User: The target is polyhydroxyalkanoic acid synthase from bacteria, possibly just one domain of it, and the binder is a 125-residue nanobody.

Target sequence: MSEPVTVDIPHKLGKAEARRRVEQGFGKLADFIPGGSVTQHAWTGDSLSFTVEGMGQRIAARLDIAEDKVHAVVDLPPFLALFADKIRGKLAKEGPRLLE

Starting nanobody: QVQLQESGGGLVQAGGSLRLSCTTSGFTISDYLLSWFRQAPGEEREFVGEIEQSGGTTRYADSVKGRFTISRDNAKNTFYLQMNSLKTEDTAVYYCARSAGFLFDPNDQDYADPWGQGTQVTVSS

In silico complex, binder last:
């Protein structure tokens, strides 16, 4: 079991608006994953869970929507653990685009 | 210590073929995505292609699709780049790499860790 990668993406939108922007922007998530696709997703309350698949890999992720941030969690397969810091950096740099 | 070392580069005429090898040590290659990149003089490093752990899925840059094939021999800790129908624009230093894979844009500097030392391929007209 590997440690998940987590990132907080701050916002001033409030929970309802942030949730709406994540839901509207979610369909374009594949544009940020050139070698993969999102194969399933589901909302549970204010949390969006989804799976990213590509190159034979399956990666589970979750976005928890709060009043002042989106908390992103990515469950890395063990072999990707050495890339965790790079993945965290990418999420922090690119994640705010989901709220635009 | 994790290491990747390319070999098989050289001078070849346009239209010819060349096979590059990447020999690895310090990790179990069957656990990782592996990729090839190239860099021509004065240019940024360019993604060539990538192969998943079992060899069942590959992807390639448009510029080499149909001409280049990546394969792996996990028992020998080695993977390969077969280059056919070579063109002068294929002239570059070729690097193998252990890659994070599809989660990143291949042009992202954080796409791979570590990188090999490089092998020169020169395609003459």
């Amino acid at each position: 079991m590997s440690e998940p990668v987590t990132v907080d993406i701050p916002h001033k939108l409030g929970k309802a608006e942030a949730r709406r922007r994540v839901e509207q922007g979610f369909g374009k998530l594949a544009d940020f994953i050139p070698g993969g696709s999102v194969t399933q997703h589901a909302w549970t309350g204010d949390s969006l869970s989804f799976t990213v698949e590509g190159m034979g890999q399956r990666i589970a992720a979750r976005l928890d929507i709060a009043e002042d941030k989106v908390h992103a969690v990515v469950d890395l397969p063990p072999f990707l653990a050495l890339f965790a810091d790079k993945i965290r950096g990418k999420l922090a740099k690119e994640g705010p685009r989901l709220l635009e | 210590q994790v290491q990747l070392q390319e070999s098989g580069g050289g001078l070849v005429q346009a239209g010819g073929s060349l096979r590059l090898s990447c020999t690895t040590s310090g990790f179990t290659i069957s656990d990782y995505l592996l990729s090839w990149f190239r860099q021509a003089p004065g240019e940024e490093r360019e993604f060539v292609g990538e192969i998943e752990q079992s060899g069942g899925t590959t992807r390639y840059a448009d510029s080499v699709k149909g001409r280049f094939t990546i394969s792996r021999d996990n028992a020998k800790n080695t993977f390969y780049l077969q280059m056919n129908s070579l063109k002068t624009e294929d002239t570059a230093v070729y690097y193998c790499a252990r890659s994070a894979g599809f989660l990143f844009d291949p042009n992202d500097q954080d796409y791979a860790d570590p990188w090999g030392q490089g092998t020169q391929v020169t395609v003459s007209s």

What is the site like?

Reply: It is largely hydrophobic. The target's helices supply Phe32, Phe79, Leu80, Ile87 and Leu91, along with the positively charged Lys86 and Lys90. Its strands supply Gly54, Gln57 and Ile59, and its loops add Ile33, Pro34, Met55, Gly56, Leu82 and Phe83.

Every verdict on binding here comes from a predicted interface, so structures and outcomes alike are computed rather than measured. Residues are numbered sequentially along each chain, not by an antibody scheme. Each round mutates the best nanobody so far, called the reference, and is compared with it.

User: What happens when phenylalanine 102, in CDR3, goes to tyrosine?

Reply: The mutation is predicted to be strongly deleterious. Phe102 lies against the target's Gly35, Gly36, the stretch from Val52 to Met55, Gln57 and Ile59. With tyrosine, the model cannot place the nanobody reliably. The added hydroxyl may be hard to accommodate, since burying a polar group is costly without a hydrogen-bond partner.

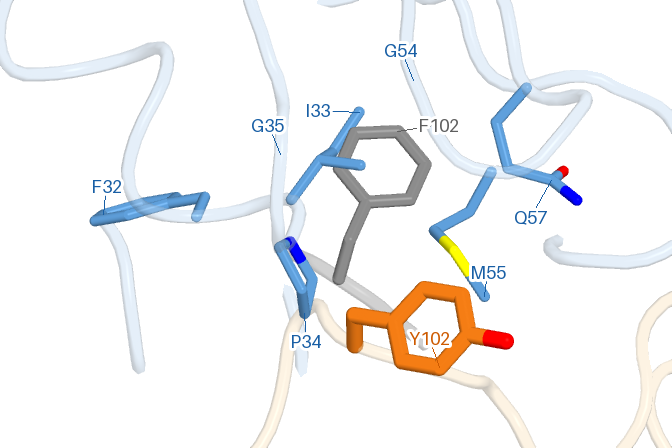
Phenylalanine 102 to tyrosine, with the old side chain gray, the new one orange, and target residues including Phe32, Met55 and Gln57 blue. The close-ups each come from a single predicted structure, whose polar contacts are dashed; the discussion ignores those that don't recur across predictions.

User: And aspartate 113 to glycine, also in CDR3?

Reply: That variant ranks far lower. Asp113 rests on the target's Phe83 and forms a salt bridge with its Lys86, whereas the glycine variant has no dependable pose. Losing the charge and loosening the backbone could both contribute.

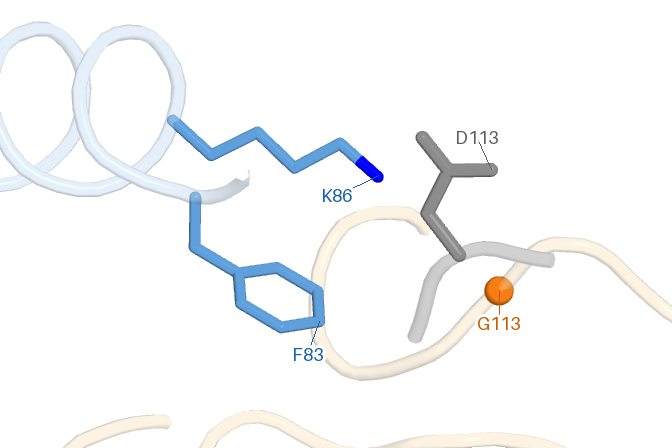
Aspartate 113 to glycine, overlaid on the earlier design's pose, with target Phe83 and Lys86.

User: How does phenylalanine 104 to arginine fare in that loop?

Reply: By the model, it is much less likely to bind. Phe104 contacts the target's Lys86, Ile87 and Lys90, and no convincing complex emerges with arginine. A positive side chain would plausibly be repelled by those lysines and suit the isoleucine poorly.

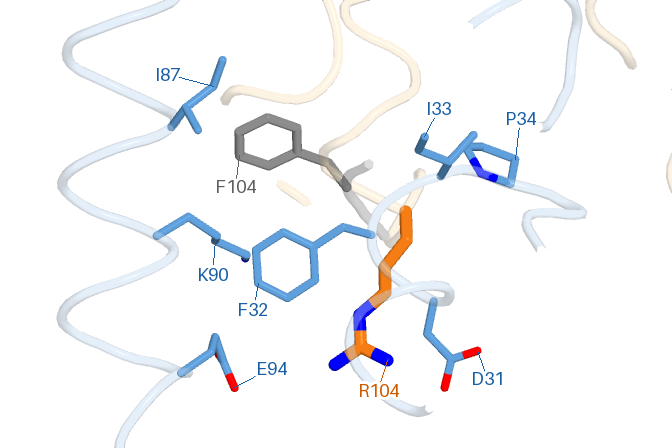
Phenylalanine 104 to arginine, with target residues including Phe32, Ile87, Lys90 and Glu94.

User: What about aspartate 108 to glycine, in CDR3?

Reply: It ranks lower, so the starting design remains the reference. Asp108 only grazes the target's Lys90, yet the docking becomes uncertain without it. The aspartate may offer a longer-range attraction to the lysine or help shape the loop.

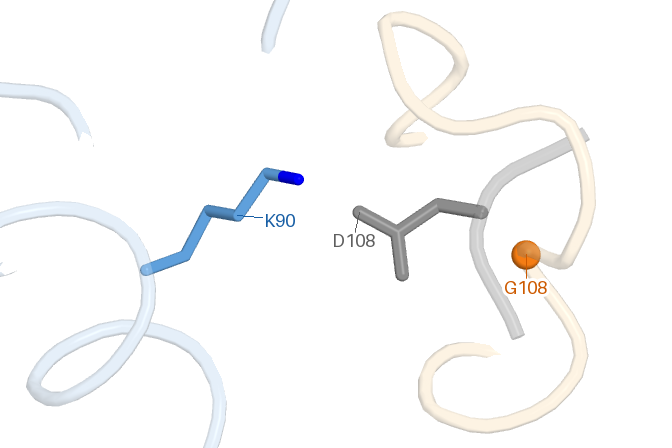
Aspartate 108 to glycine, beside target Lys90.

User: What does tyrosine 111 to leucine do in CDR3?

Reply: It is predicted to be beneficial, and Leu111 enters the reference. Tyr111 hardly reaches the target's Phe83, while leucine settles against both Phe83 and Lys90. The binder's Asp110 gains a backbone hydrogen bond to target Lys86, although its Phe102 leaves target Glu53 and its Phe104 leaves Lys86. The smaller, branched side chain probably fits better between the ring and the lysine's hydrocarbon stem.

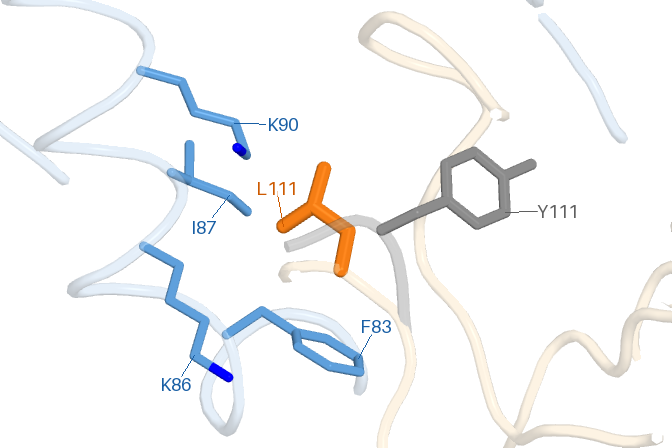
Tyrosine 111 to leucine, with target Phe83, Lys86, Ile87 and Lys90.

User: And tyrosine 32 to leucine, in CDR1?

Reply: This is a poorer predicted binder and is not kept. Tyr32 lies on the target's Phe79, which leucine only brushes. The binder's Arg98 picks up contact with that ring, but its Gln53 loses a hydrogen bond to target Gln57, its Phe102 also leaves Gln57, and its Arg59 leaves target Met55. The aromatic pairing may help position the neighbouring loops.

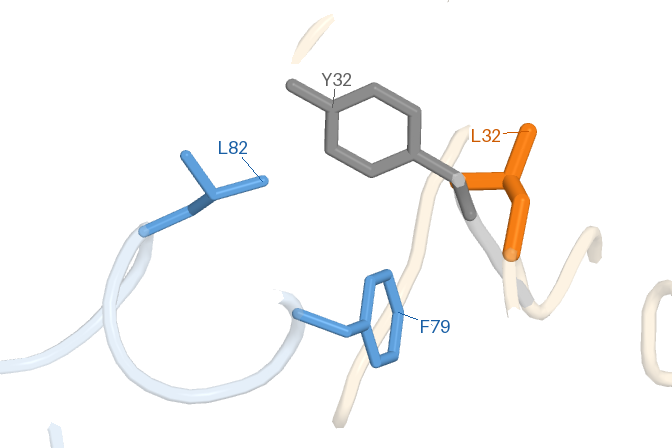
Tyrosine 32 to leucine, with target Phe79 and Leu82.

User: Next door, what comes of aspartate 31 to tyrosine?

Reply: It ranks far below the reference. Asp31 makes only marginal contact with the target's Phe79, and the tyrosine variant cannot be placed with confidence. So faint a contact does not explain so large a drop.

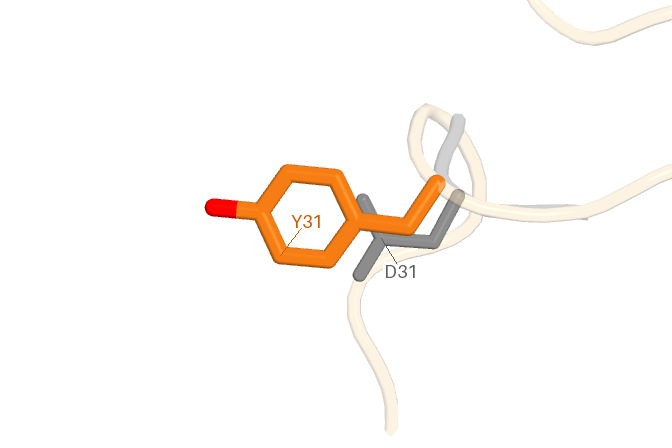
Aspartate 31 to tyrosine, with no target residue near enough to draw.

User: What does phenylalanine 102 to tyrosine give with Leu111 present?

Reply: It is again predicted to be strongly deleterious. In this reference, Phe102 forms backbone-to-backbone hydrogen bonds with the target's Gly35 and Gly36 and nestles among its Gly54, Met55, Gln57, Ile59 and Leu80. Tyrosine yields no trustworthy pose in either background, which supports the idea that this mostly nonpolar patch disfavors the hydroxyl.

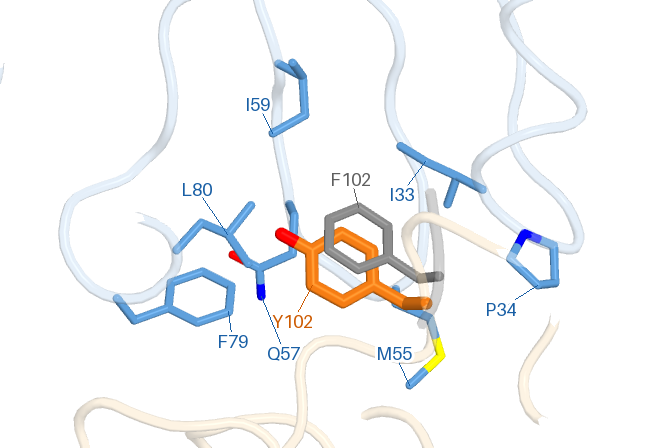
Phenylalanine 102 to tyrosine, with target residues including Met55, Ile59, Phe79 and Leu80.

User: How about leucine 33 to alanine, in CDR1?

Reply: The model makes it much less likely to bind, and the reference stands. Leu33 spans the target's Met55 and Phe79, while alanine leaves the binding mode unresolved. A lone methyl group is probably too short to bridge those hydrophobic side chains.

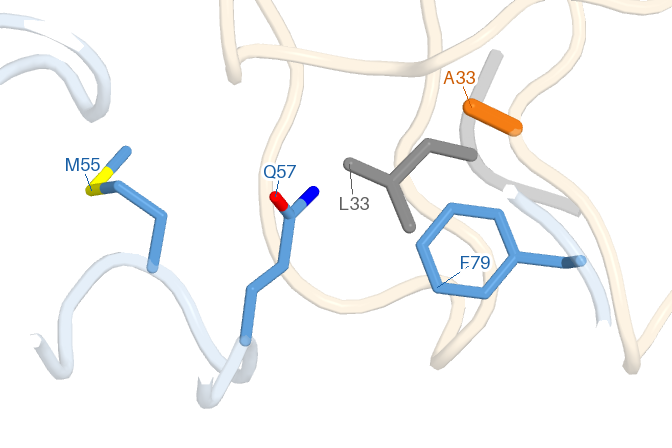
Leucine 33 to alanine, with target Met55, Gln57 and Phe79.

User: Back in CDR3, what about leucine 111 to proline?

Reply: It is a far poorer predicted binder, so leucine stays. Leu111 contacts the target's Phe83 and Lys90, and the proline variant has no reliable placement. Proline restricts the backbone and lacks an amide hydrogen, so it may distort the loop as well as shorten its reach.

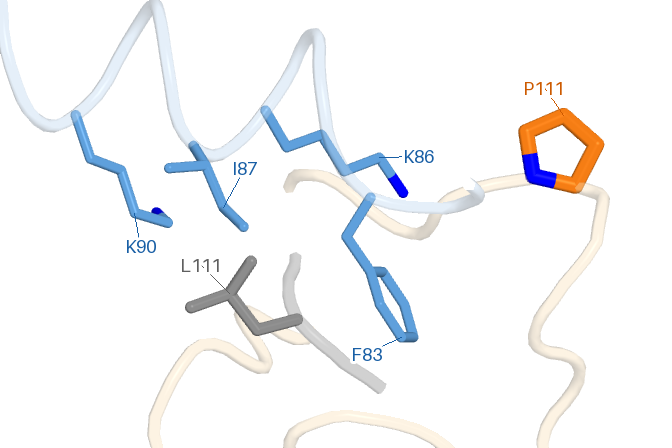
Leucine 111 to proline, overlaid on the earlier design's pose, with target Phe83, Lys86, Ile87 and Lys90.

User: And aspartate 108 to glutamate?

Reply: It ranks lower and is set aside. Asp108 now sits against the target's Lys90 and forms a salt bridge with it. Glutamate does both too, so the contacts do not explain the result. Together with the glycine round, it suggests that aspartate's length matters along with its charge.

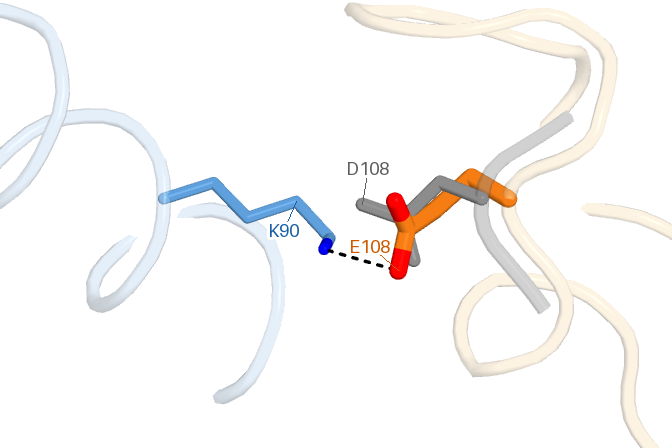
Aspartate 108 to glutamate, beside target Lys90.

User: What follows from alanine 112 to tyrosine, in CDR3?

Reply: The variant ranks higher and becomes the reference. Both residues merely skim the target's Phe83, but contact with that ring passes from the binder's Leu111 to its Asp113. The benefit may be indirect, arising from how the loop sits.

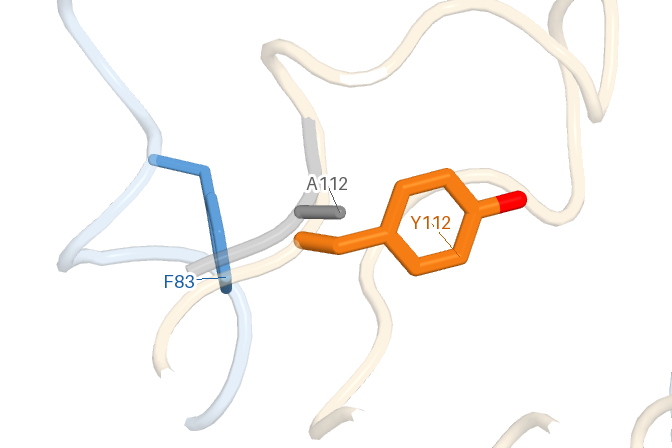
Alanine 112 to tyrosine, beside target Phe83.

User: How does phenylalanine 102 to threonine compare?

Reply: It ranks far lower, so phenylalanine stays. Threonine keeps contact with the target's Gly54 and Met55 but gives up its Gln57, Ile59, Phe79 and Leu80. Taken with the tyrosine rounds, this suggests a position that needs both bulk and a wholly nonpolar side chain.

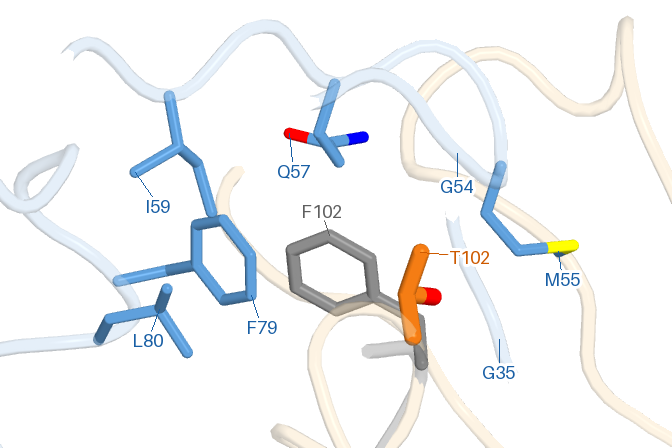
Phenylalanine 102 to threonine, with target residues including Gly54, Met55, Ile59 and Leu80.

User: In CDR2, what about threonine 57 to serine?

Reply: This is a better predicted binder, and Ser57 joins Leu111 and Tyr112 in the reference. Either side chain touches the target's Met55. The differences appear in CDR3, where Phe102 gains target Ile33, and Leu103 trades target Ile59 for Phe32 and Ile87. Removing a methyl group may let the nanobody settle differently against the hydrophobic surface.

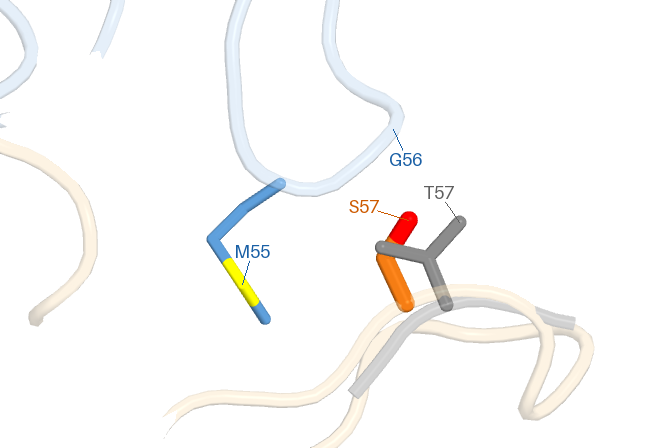
Threonine 57 to serine, with target Met55 and Gly56.

User: And glutamate 52 to phenylalanine, in the same loop?

Reply: It is predicted to be strongly deleterious and is dropped. Glu52 lies against the target's Met55, and with phenylalanine the model finds no convincing arrangement. Aromatic rings often pair well with methionine, but several binder residues already surround this one, so a rigid ring may lack room.

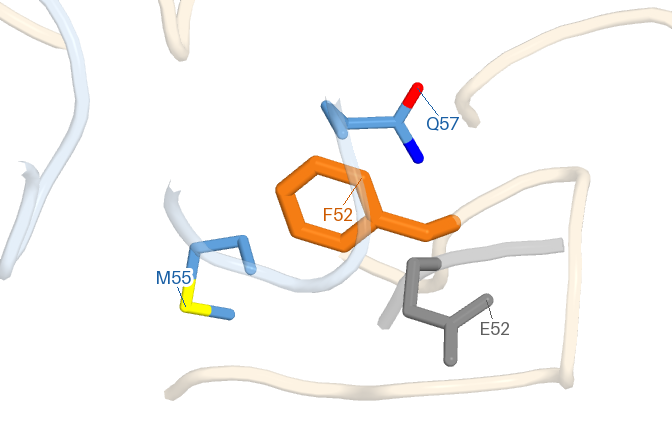
Glutamate 52 to phenylalanine, with target Met55 and Gln57.

User: What does serine 99 to aspartate do in CDR3?

Reply: It ranks below the reference. Ser99 lightly touches the target's Phe79 and Phe83, while aspartate brushes only Phe79. The binder's Leu103 gains target Val52 and a backbone hydrogen bond with Gly35, and its Leu111 gains target Lys86. However, its Arg59 loses target Met55, and its Phe102 loses target Ile33 and Ile59. A charge near the aromatic patch may push the loop into a less favorable position.

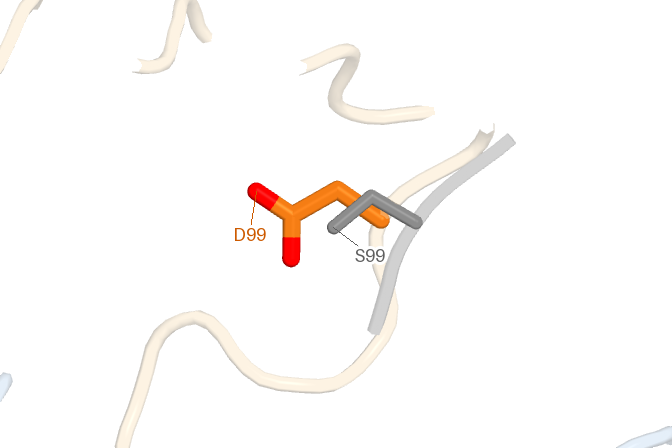
Serine 99 to aspartate, with no target residue close enough to show.

User: And serine 99 to glycine?

Reply: By the model it is also less likely to bind, so serine stays. The faint contacts with the target's Phe79 and Phe83 persist. The binder's Leu111 regains Phe83, while its Leu103 loses target Phe32. Both replacements rearrange contacts elsewhere in CDR3, which suggests that serine supports the loop's shape.

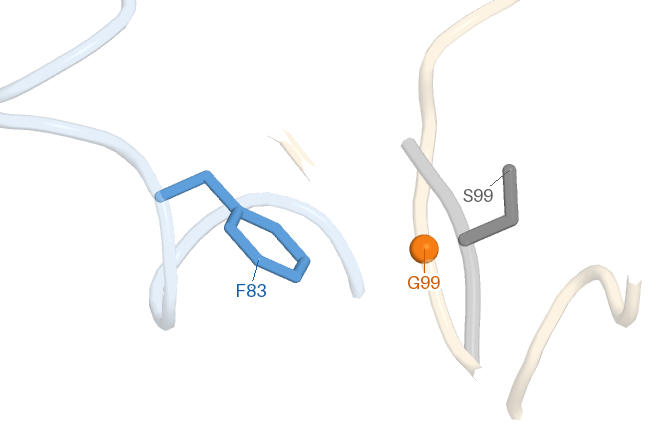
Serine 99 to glycine, beside target Phe83.

User: How does tyrosine 112 to tryptophan fare?

Reply: It ranks far lower and is not carried forward. Tyrosine's light touch on the target's Phe83 gives way to no consistent contact. The binder's Leu111 gains target Phe83 and Lys86, but its Phe102 loses target Ile33, and its Leu103 exchanges target Phe32 and Ile87 for Val52. The larger ring may displace the loop, undoing the contacts that arrive with Ser57.

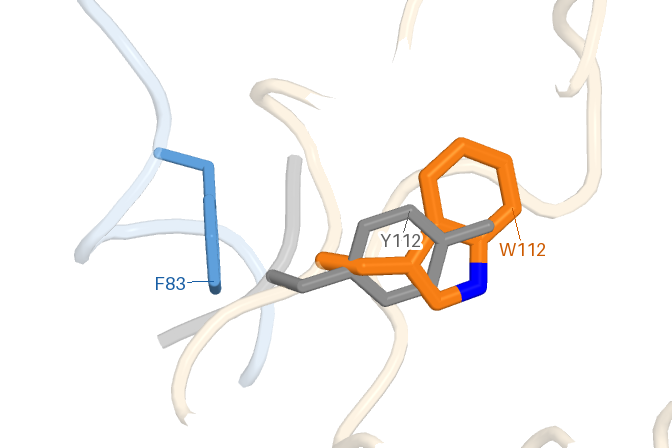
Tyrosine 112 to tryptophan, beside target Phe83.

User: What about leucine 33 to phenylalanine, in CDR1?

Reply: It is predicted to be deleterious, leaving the reference unchanged. Both side chains contact the target's Met55, Gln57 and Phe79. The binder's Arg59, Leu103 and Leu111 gain target Pro34, Ile33 and Phe83, respectively, but its Glu50 and Glu52 come away from target Met55, and its Phe102 from target Ile59. With alanine also ranking lower, leucine seems to match the available space.

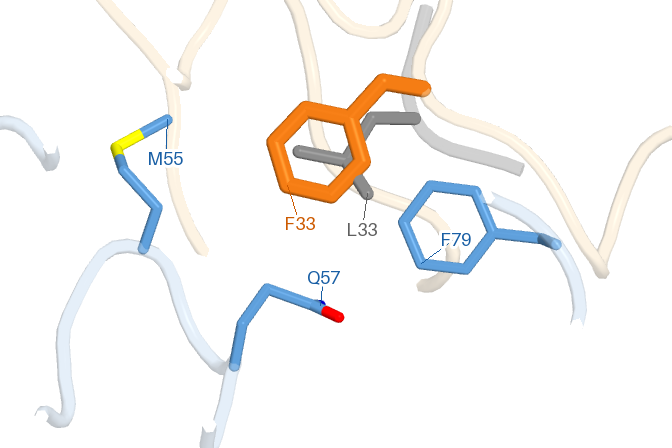
Leucine 33 to phenylalanine, with target Met55, Gln57 and Phe79.

User: Which design ranks highest overall?

Reply: It is the one combining tyrosine 111 to leucine, alanine 112 to tyrosine and threonine 57 to serine. It is a far better predicted binder than the start, and its interface is modelled with confidence.

Final nanobody: QVQLQESGGGLVQAGGSLRLSCTTSGFTISDYLLSWFRQAPGEEREFVGEIEQSGGSTRYADSVKGRFTISRDNAKNTFYLQMNSLKTEDTAVYYCARSAGFLFDPNDQDLYDPWGQGTQVTVSS

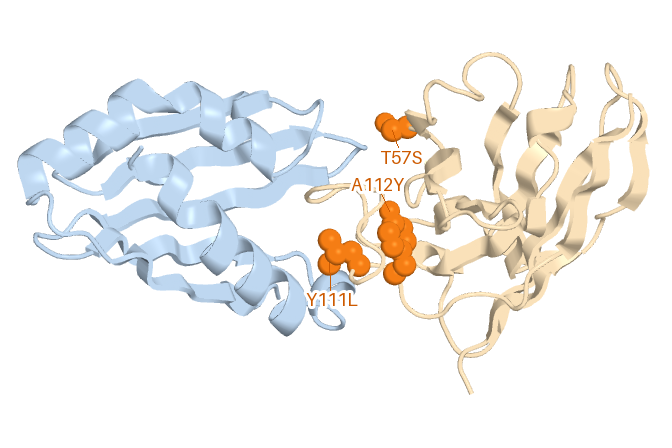
The whole final complex, with the target pale blue, the binder pale orange, and side chains that differ from the start as orange spheres.

User: What does this target want from a binder?

Reply: The predictions favor a hydrophobic centre in CDR3. Phe102 reaches the target's Ile33, Met55, Gln57, Ile59, Phe79 and Leu80. The binder's Leu103 and Phe104 cover target Phe32 and Ile87, with Phe104 adding target Lys90, Leu91 and a backbone hydrogen bond to Phe32.

Further along that loop, they favor aspartates near the target's lysines. The binder's Asp108 and Asp110 form salt bridges with target Lys90, its Leu111 lies against the same lysine, and its Asp113 and Ala100 meet target Phe83. Serine at binder position 99 and tyrosine at 112 are preferred despite little direct contact, perhaps for loop shape.

In CDR1, the predictions favor aromatic Tyr32 and medium-sized, nonpolar Leu33 against target Phe79. In CDR2, a small Ser57 joins Glu50, Glu52 and Arg59 around target Met55, while the binder's Gln53 hydrogen-bonds to target Gln57.

On the binder, they disfavor hydroxyl-bearing side chains at 102, a positive charge at 104, proline at 111, and glycine at 99, 108 or 113. They also disfavor added aromatic bulk at 31, 33 or 52 and tryptophan at 112, so even on this hydrophobic site, fit appears to matter more than extra nonpolar surface.